# Swapping residues in a nanobody against a carboxymuconolactone decarboxylase-like domain-containing protein

Target, from Campylobacterota: MQAPTPEQVEAMMIEKMGSLPQSLNSAKAIDPRFLVEQAMSSKFSVQDEKNPFDPKTSMMIMLAASITLGSEECIMEQTRMLKKMGISKEEMAFLVKIVKHAHSSAVMGNAKTAFDTFES

Starting nanobody, numbered sequentially like the target: QVQLVESGGGLVRPGGSLRLSCAASGSISNFDVMGWYRQAPGKQRELVARITDDGSTYYADSVKGRFTISRDNAKNAVYLQMNSLKPEDTAVYYCNAILGGIVPFDYWGQGTQVTVSS

The predicted pose of the binder on its target:
Amino acid sequence: MQAPTPEQVEAMMIEKMGSLPQSLNSAKAIDPRFLVEQAMSSKFSVQDEKNPFDPKTSMMIMLAASITLGSEECIMEQTRMLKKMGISKEEMAFLVKIVKHAHSSAVMGNAKTAFDTFES
Amino acid sequence: QVQLVESGGGLVRPGGSLRLSCAASGSISNFDVMGWYRQAPGKQRELVARITDDGSTYYADSVKGRFTISRDNAKNAVYLQMNSLKPEDTAVYYCNAILGGIVPFDYWGQGTQVTVSS
Repeated sequence: MQAPTPEQVEAMMIEKMGSLPQSLNSAKAIDPRFLVEQAMSSKFSVQDEKNPFDPKTSMMIMLAASITLGSEECIMEQTRMLKKMGISKEEMAFLVKIVKHAHSSAVMGNAKTAFDTFES
Repeated sequence: QVQLVESGGGLVRPGGSLRLSCAASGSISNFDVMGWYRQAPGKQRELVARITDDGSTYYADSVKGRFTISRDNAKNAVYLQMNSLKPEDTAVYYCNAILGGIVPFDYWGQGTQVTVSS
């Protein structure tokens, strides 16, 4: 099985959605192979038939990562999609609470060096 | 779980009309894009028409002026009015619904047969 060409990927996205996203247009202007890389990344993860997570769970995982990365555009789009998938207010709150706890744990772990140095 | 259920296919003479309907059931309240594809025997599946949730439409050149797509967001349904049907419109017609842009989730119906013959 061969990977699709950049032209095939672009044609499929335009056929389905009417246009390329602006970020992919910018990437295409530099190297069209970025279109293939992004399509295959999605195909081998979120869109893979073997993905054991349903679309809602997959998108919640993506939103958690986007919040950590601070990507406002991704956060807005993924939240919009999750609303259409029926995410509840309670689910949204706990998604954020879990992300907050993960950050808190990382801070405590990172602070070990400061505490050890202070006590030395 | 999302299910797309098509109806309205059948046998019609050239020049006749059919109206296809597709209703979505499940937990997704609204789709970003809904549309119709078709696949004739021995050919690849092709886009016939699509409509966005804000009403923007696209039609394949082969059906422009003869087919009209519309949607009812409250009923979570999409429709294809097919007029002036030709034998070359004979195909299985598939309902398609898409949620998302960059990372889209793609849903398909099981298809409905449209046959145009004299």

All structures and effects described here were computed, not measured in an experiment.

## Step 1: Asn30Glu

Asn30Glu, in CDR1, scored far below the starting design. Asn30 had only grazed the target's Lys84. Glutamate might seem a natural partner for lysine, but the variant gave no reliable pose, so contacts could not explain the drop.

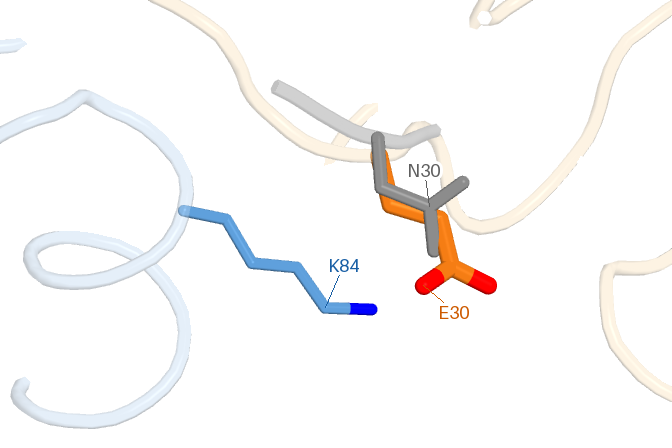
Asn30Glu near the target's Lys84, with the old side chain gray, the new one orange and target residues blue. In every panel, a dashed line is a polar contact in that particular model; the text follows the consensus of the predictions, so the two can differ.

## Step 2: Pro104Ile

Pro104Ile, in CDR3, was predicted to strengthen binding and became the running best. Both residues made a backbone hydrogen bond to the target's Gln47, so the contacts left the gain unexplained. Removing proline's ring may have let the loop settle more comfortably.

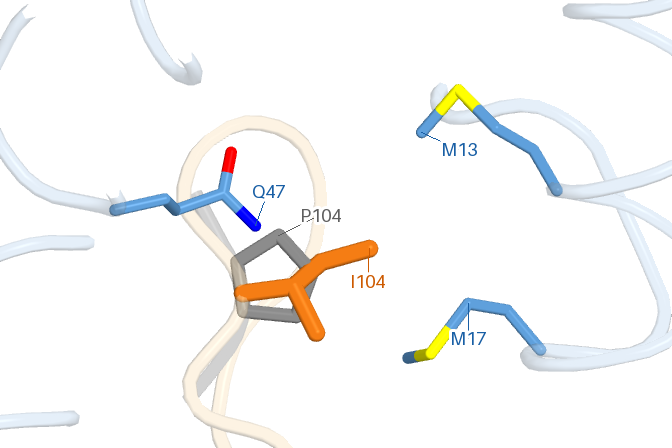
Pro104Ile with the target's Met13, Met17 and Gln47.

## Step 3: Gly100Ala + Ile104Thr

With Gly100Ala + Ile104Thr in CDR3, the modelled interaction got much weaker. Gly100 had lain lightly against the target's Met17, Glu77, Arg80 and Met81, while Ile104 had bonded to Gln47. No dependable pose emerged. A methyl group at 100 may have crowded the site, but the polar threonine could also have been responsible.

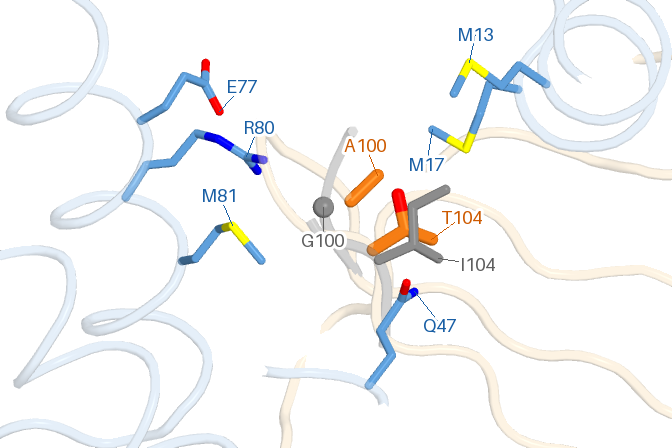
Gly100Ala + Ile104Thr with the target's Met17, Gln47, Glu77, Arg80 and Met81.

## Step 4: Asn30Gln + Asp32Arg

The CDR1 pair Asn30Gln + Asp32Arg was predicted to diminish binding sharply. Asn30 had made little contact, but Asp32 had formed salt bridges with the target's Arg80 and Lys84. Arginine would face like charges there, a plausible cause, although the pose was uncertain and neither swap was tested alone.

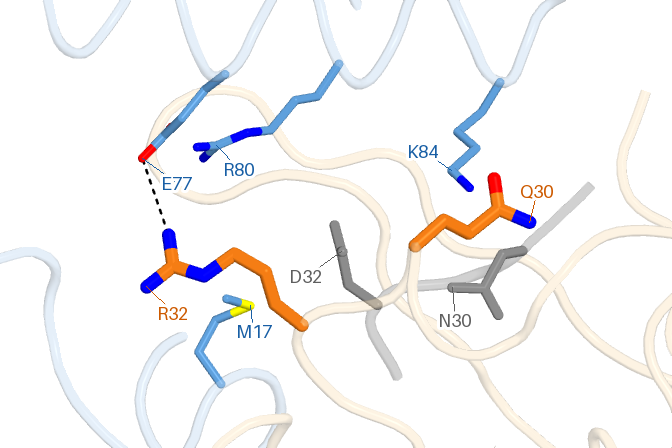
Asn30Gln + Asp32Arg with the target's Glu77, Arg80 and Lys84.

## Step 5: Asn30Glu + Ile98Ala

Asn30Glu + Ile98Ala scored above the running best and replaced it. In CDR1, Glu30 now packed against the target's Lys84 and formed a salt bridge with it. In CDR3, Ala98 only brushed the target's Lys16 and Met17, where isoleucine had packed. Other CDR3 residues closed in: Val103 on the target's Gln47, Ile104 on Met17 and Asp106 on Lys16.

The smaller residue may have let the loop reseat, but neither swap could take sole credit. Asn30Glu had fared badly in step 1, so its effect appeared to depend on the surrounding sequence.

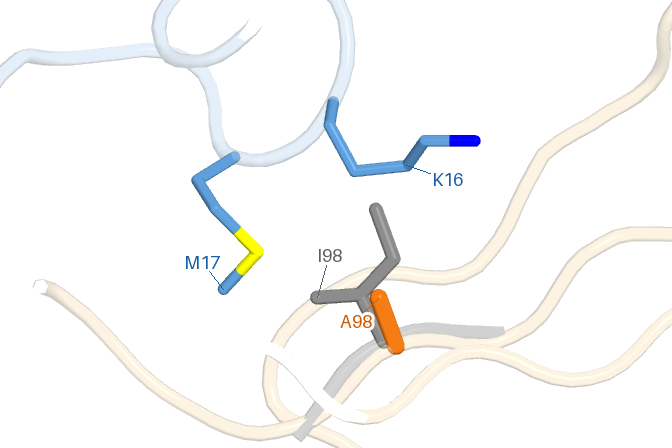
Ile98Ala with the target's Lys16 and Met17.

## Step 6: Phe105Trp + Asp106Arg

Phe105Trp + Asp106Arg, in CDR3, was predicted to weaken binding greatly. Phe105 had nestled among the target's Val46, Pro55, Met59, Met81 and Met85, and Asp106 had formed a salt bridge with Lys16. The variant could not be placed with confidence. Tryptophan may have been too large for that hydrophobic pocket, arginine may have repelled the lysine, or both.

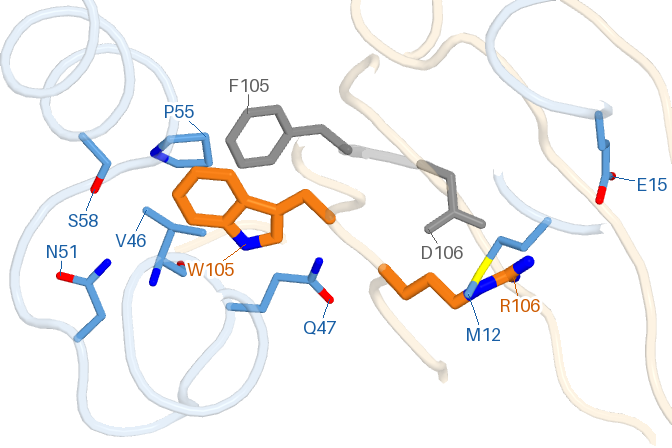
Phe105Trp + Asp106Arg with target residues including Val46, Gln47 and Pro55.

## Step 7: Ser27Ala + Tyr107Glu

The modelled interaction got weaker with Ser27Ala + Tyr107Glu. In CDR1, Ala27 skimmed the target's Lys84, Met85 and Gly86, just as serine had. In CDR3, Tyr107 had lightly touched the target's Pro55, whereas Glu107 found no lasting partner. Such small contact changes did not clearly account for the loss.

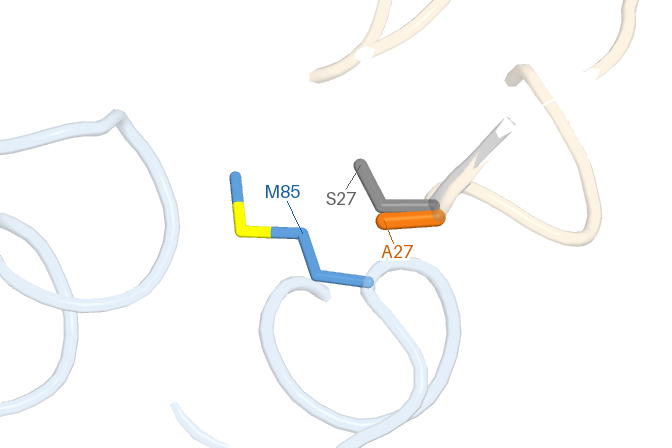
Ser27Ala with the target's Met85.

## Step 8: Ile104Phe

Ile104Phe scored below the running best. The CDR3 backbone still bonded to the target's Gln47, but the ring packed on Met12 and Gln47 instead of Met17. Neighbouring Val103 lost its packing on the target's Gln47 and Met62, and Asp106 its packing on Lys16. Although Arg50 gained packing on the target's Glu15, Asp32 came close to the like-charged Glu77. The larger side chain seemed to have displaced the loop.

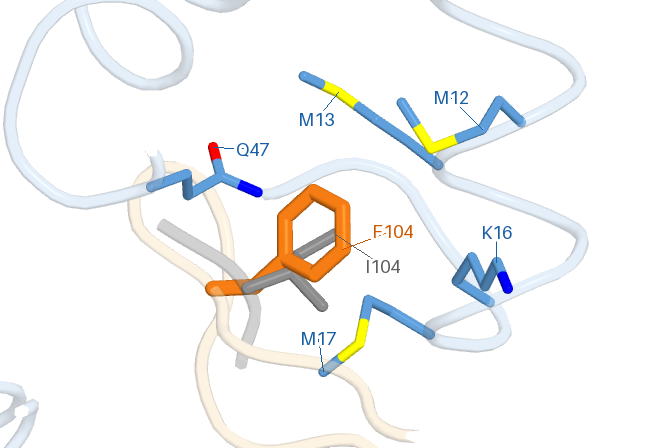
Ile104Phe with the target's Met12, Met17 and Gln47.

## Step 9: Phe31Asp

Phe31Asp, in CDR1, was predicted to diminish binding severely. Phe31 had only brushed the target's Lys84, and Asp31 merely grazed Arg80, forming no salt bridge. Ser29 lost its hydrogen bonds to the target's Lys84 and Glu30 its packing there, while Ile104 gained packing on Lys16. The phenylalanine had probably supported the shape of CDR1, which would make it important despite its slight contact.

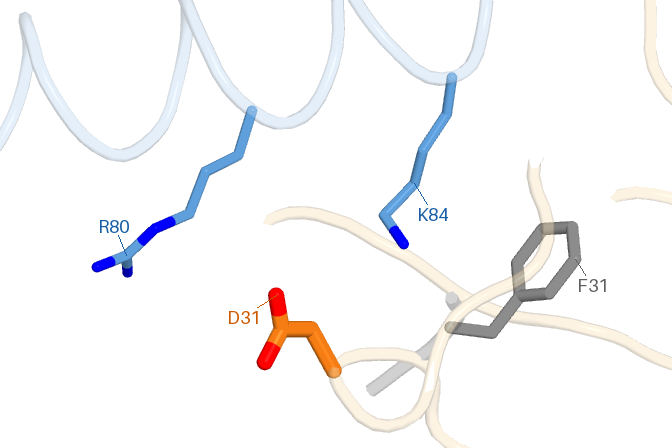
Phe31Asp with the target's Arg80 and Lys84, the old binder laid onto the new pose.

## Step 10: Ser29Tyr

Ser29Tyr, in CDR1, was predicted to boost binding and was carried forward as the running best. Tyrosine kept the backbone-to-backbone hydrogen bond with the target's Lys84, gave up serine's additional bond to that backbone, and packed on Gly86. Glycine leaves its backbone exposed, which may have offered the flat ring a good resting place. Ala98 also gained packing on the target's Met17.

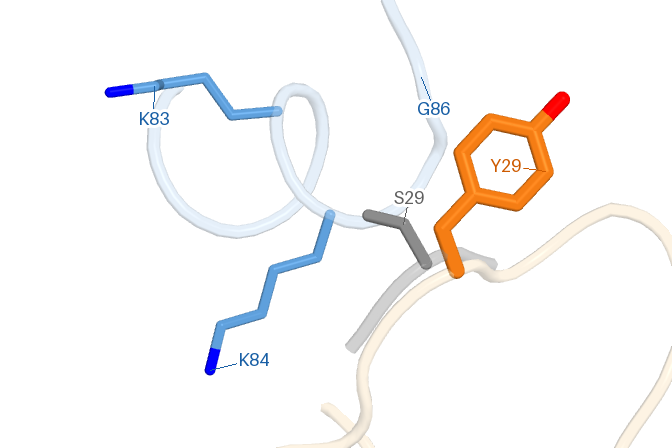
Ser29Tyr with the target's Lys83, Lys84 and Gly86.

## Step 11: Arg50Thr + Phe105Tyr

Arg50Thr + Phe105Tyr scored far below the running best. In CDR2, Arg50 had hydrogen-bonded to the backbone of the target's Glu15, and the shorter threonine made no stable contact. Tyr105 occupied the same pocket as phenylalanine, but brought a hydroxyl into nonpolar surroundings. Either change could have been costly.

Elsewhere, Val33 and Ala98 came off the target's Met17 and Val103 off Gln47. Ile28 gained packing on the target's Pro55 and Met85, and Asp32 approached Glu77.

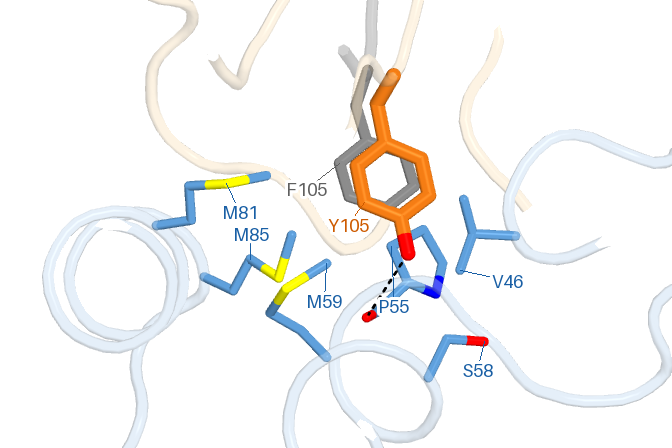
Phe105Tyr among the target's Val46, Pro55, Met59, Met81 and Met85.

## Step 12: Tyr29Asp + Glu30Phe

Tyr29Asp + Glu30Phe, in CDR1, was predicted to weaken binding. Asp29 kept the backbone bond to the target's Lys84 but lost the packing on Gly86. Phe30 packed on that lysine and added a backbone bond, yet could not form glutamate's salt bridge. Ala98 also left the target's Met17. The acid and the ring apparently did better in their previous places.

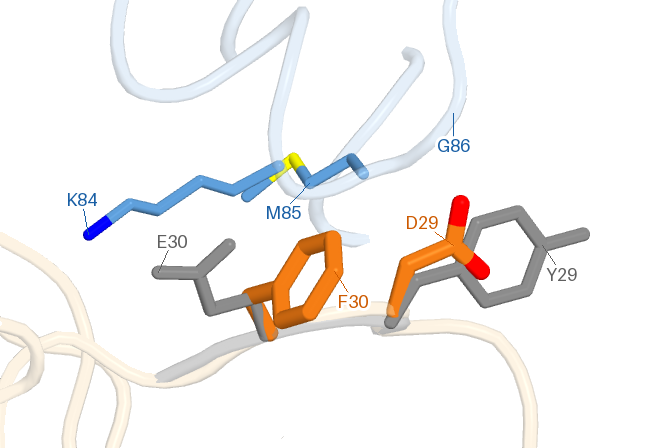
Tyr29Asp + Glu30Phe with the target's Lys84, Met85 and Gly86.

## Step 13: Asp53Asn

After Asp53Asn in CDR2, the modelled interaction became far weaker. Asp53 had formed a salt bridge with the target's Lys84, while asparagine, similar in size but neutral, held no persistent contact. CDR1 rearranged too: Tyr29 lost its hold on the target's Lys84 and Gly86, and Glu30 traded its salt bridge for a backbone bond. New packing by Asp32 on the target's Met17 and Lys84 did not compensate. The charge at 53 seemed to organize this whole patch.

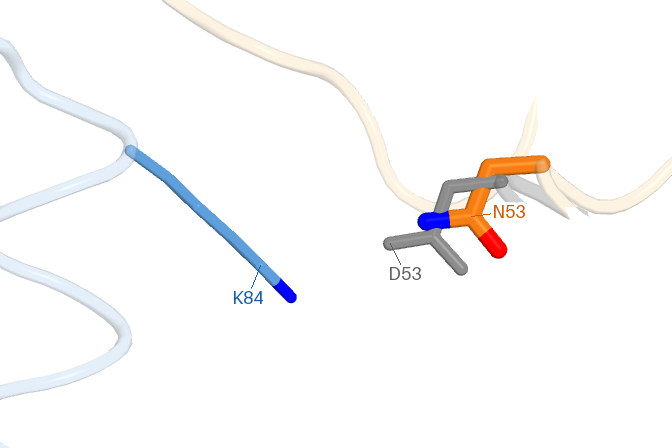
Asp53Asn with the target's Lys84.

## Step 14: Asp32Pro + Gly100Val

Asp32Pro + Gly100Val scored far below the running best and yielded no trustworthy pose. Proline in CDR1 could not replace aspartate's salt bridges to the target's Arg80 and Lys84. Valine in CDR3 added bulk where glycine had skimmed the target's Met17, Glu77, Arg80 and Met81. Both explanations fitted steps 3 and 4, though neither position was ever changed alone.

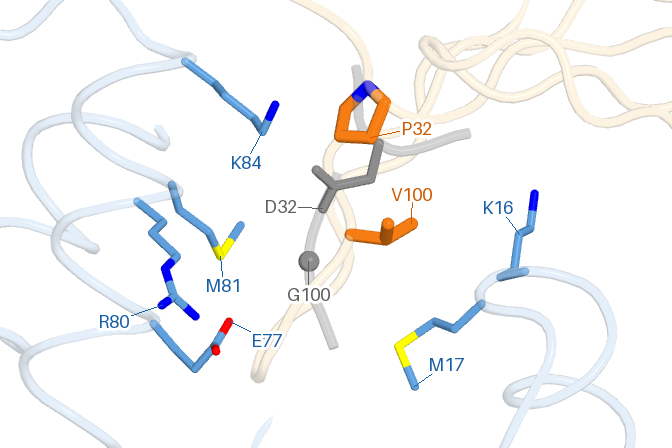
Asp32Pro + Gly100Val with the target's Met17, Glu77, Arg80, Met81 and Lys84.

## Step 15: Val103Phe

Val103Phe, in CDR3, was predicted to diminish binding. Valine had packed on the target's Val46, Gln47 and Met62. Phenylalanine instead reached Val9, Met13 and Ala39, with backbone hydrogen bonds to Ser42 and Gln47. Meanwhile Ile102 left the target's Pro21, and Val33 and Ala98 left Met17. As in step 11, Ile28 met the target's Pro55 and Met85, and Asp32 neared Glu77. The ring probably found room only by disturbing the existing fit.

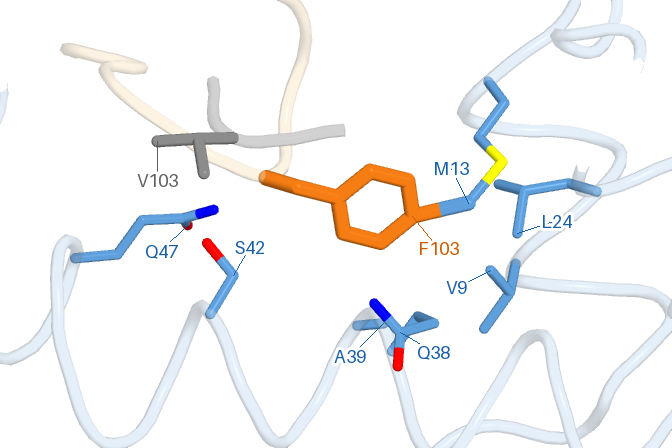
Val103Phe with the target's Val9, Met13, Ala39, Ser42 and Gln47.

## Step 16: Ser27Thr

Ser27Thr, in CDR1, scored about level with the running best, which was retained. Both residues only grazed the target's Met85, so the extra methyl group apparently had little to act on.

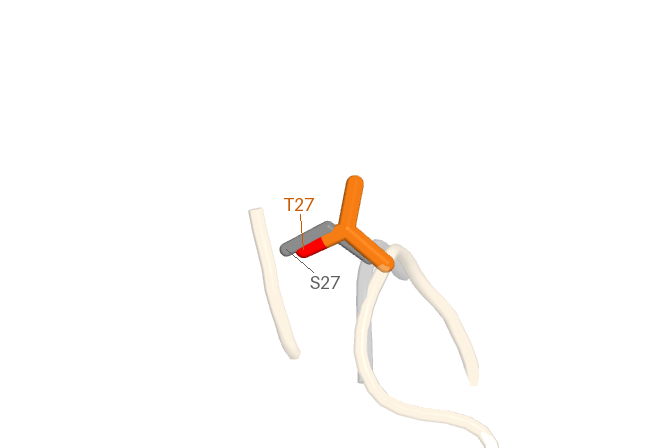
Ser27Thr, with no target residue close enough to be drawn.

## The final design and what the target wants

The best design overall came from step 10 and carried Ser29Tyr + Asn30Glu + Ile98Ala + Pro104Ile. It scored far above the start, with a confidently predicted interface.

Final nanobody: QVQLVESGGGLVRPGGSLRLSCAASGSIYEFDVMGWYRQAPGKQRELVARITDDGSTYYADSVKGRFTISRDNAKNAVYLQMNSLKPEDTAVYYCNAALGGIVIFDYWGQGTQVTVSS

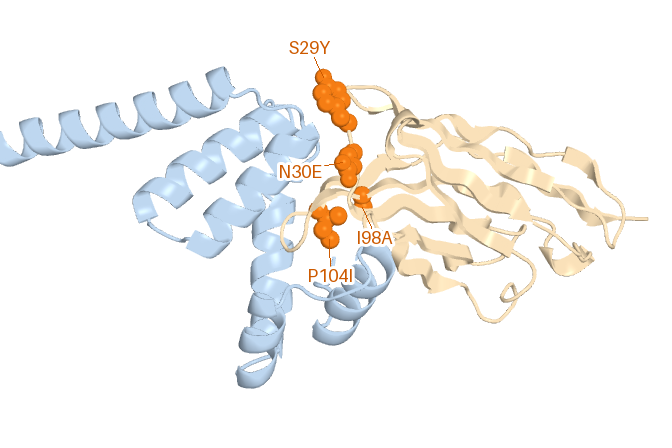
The whole final complex, with the target pale blue, the binder pale orange and side chains that differ from the start as orange spheres.

The predictions favored acidic binder residues around the target's helical Arg80 and Lys84. Asp32 paired with both, while Asp53 and, in the final context, Glu30 paired with Lys84. Beside them, Tyr29 rested on the target's Gly86, and Phe31 appeared to support CDR1.

In CDR3, the predictions favored hydrophobic side chains of fitting size. Phe105 filled the pocket of the target's Val46, Pro55, Met59, Met81 and Met85, with Leu99 also on Met81 and Met85. Ile102 covered the target's Pro21 and Leu24, Val103 met Val46 and Met62, and Ile104 joined Ala98 and Val33 on Met17. Polar anchors completed the modelled interface: Asp106 to the target's Lys16, Arg50 to the backbone of Glu15, and the backbone of Ile104 to Gln47.

Single swaps argued against phenylalanine at binder positions 103 and 104, aspartate at 31 and losing the charge at 53. Paired swaps suggested, less firmly, keeping Gly100, Phe105, Arg50 and the acids at 32 and 106. Above all, the predictions disfavored new contacts that came at the cost of established ones nearby.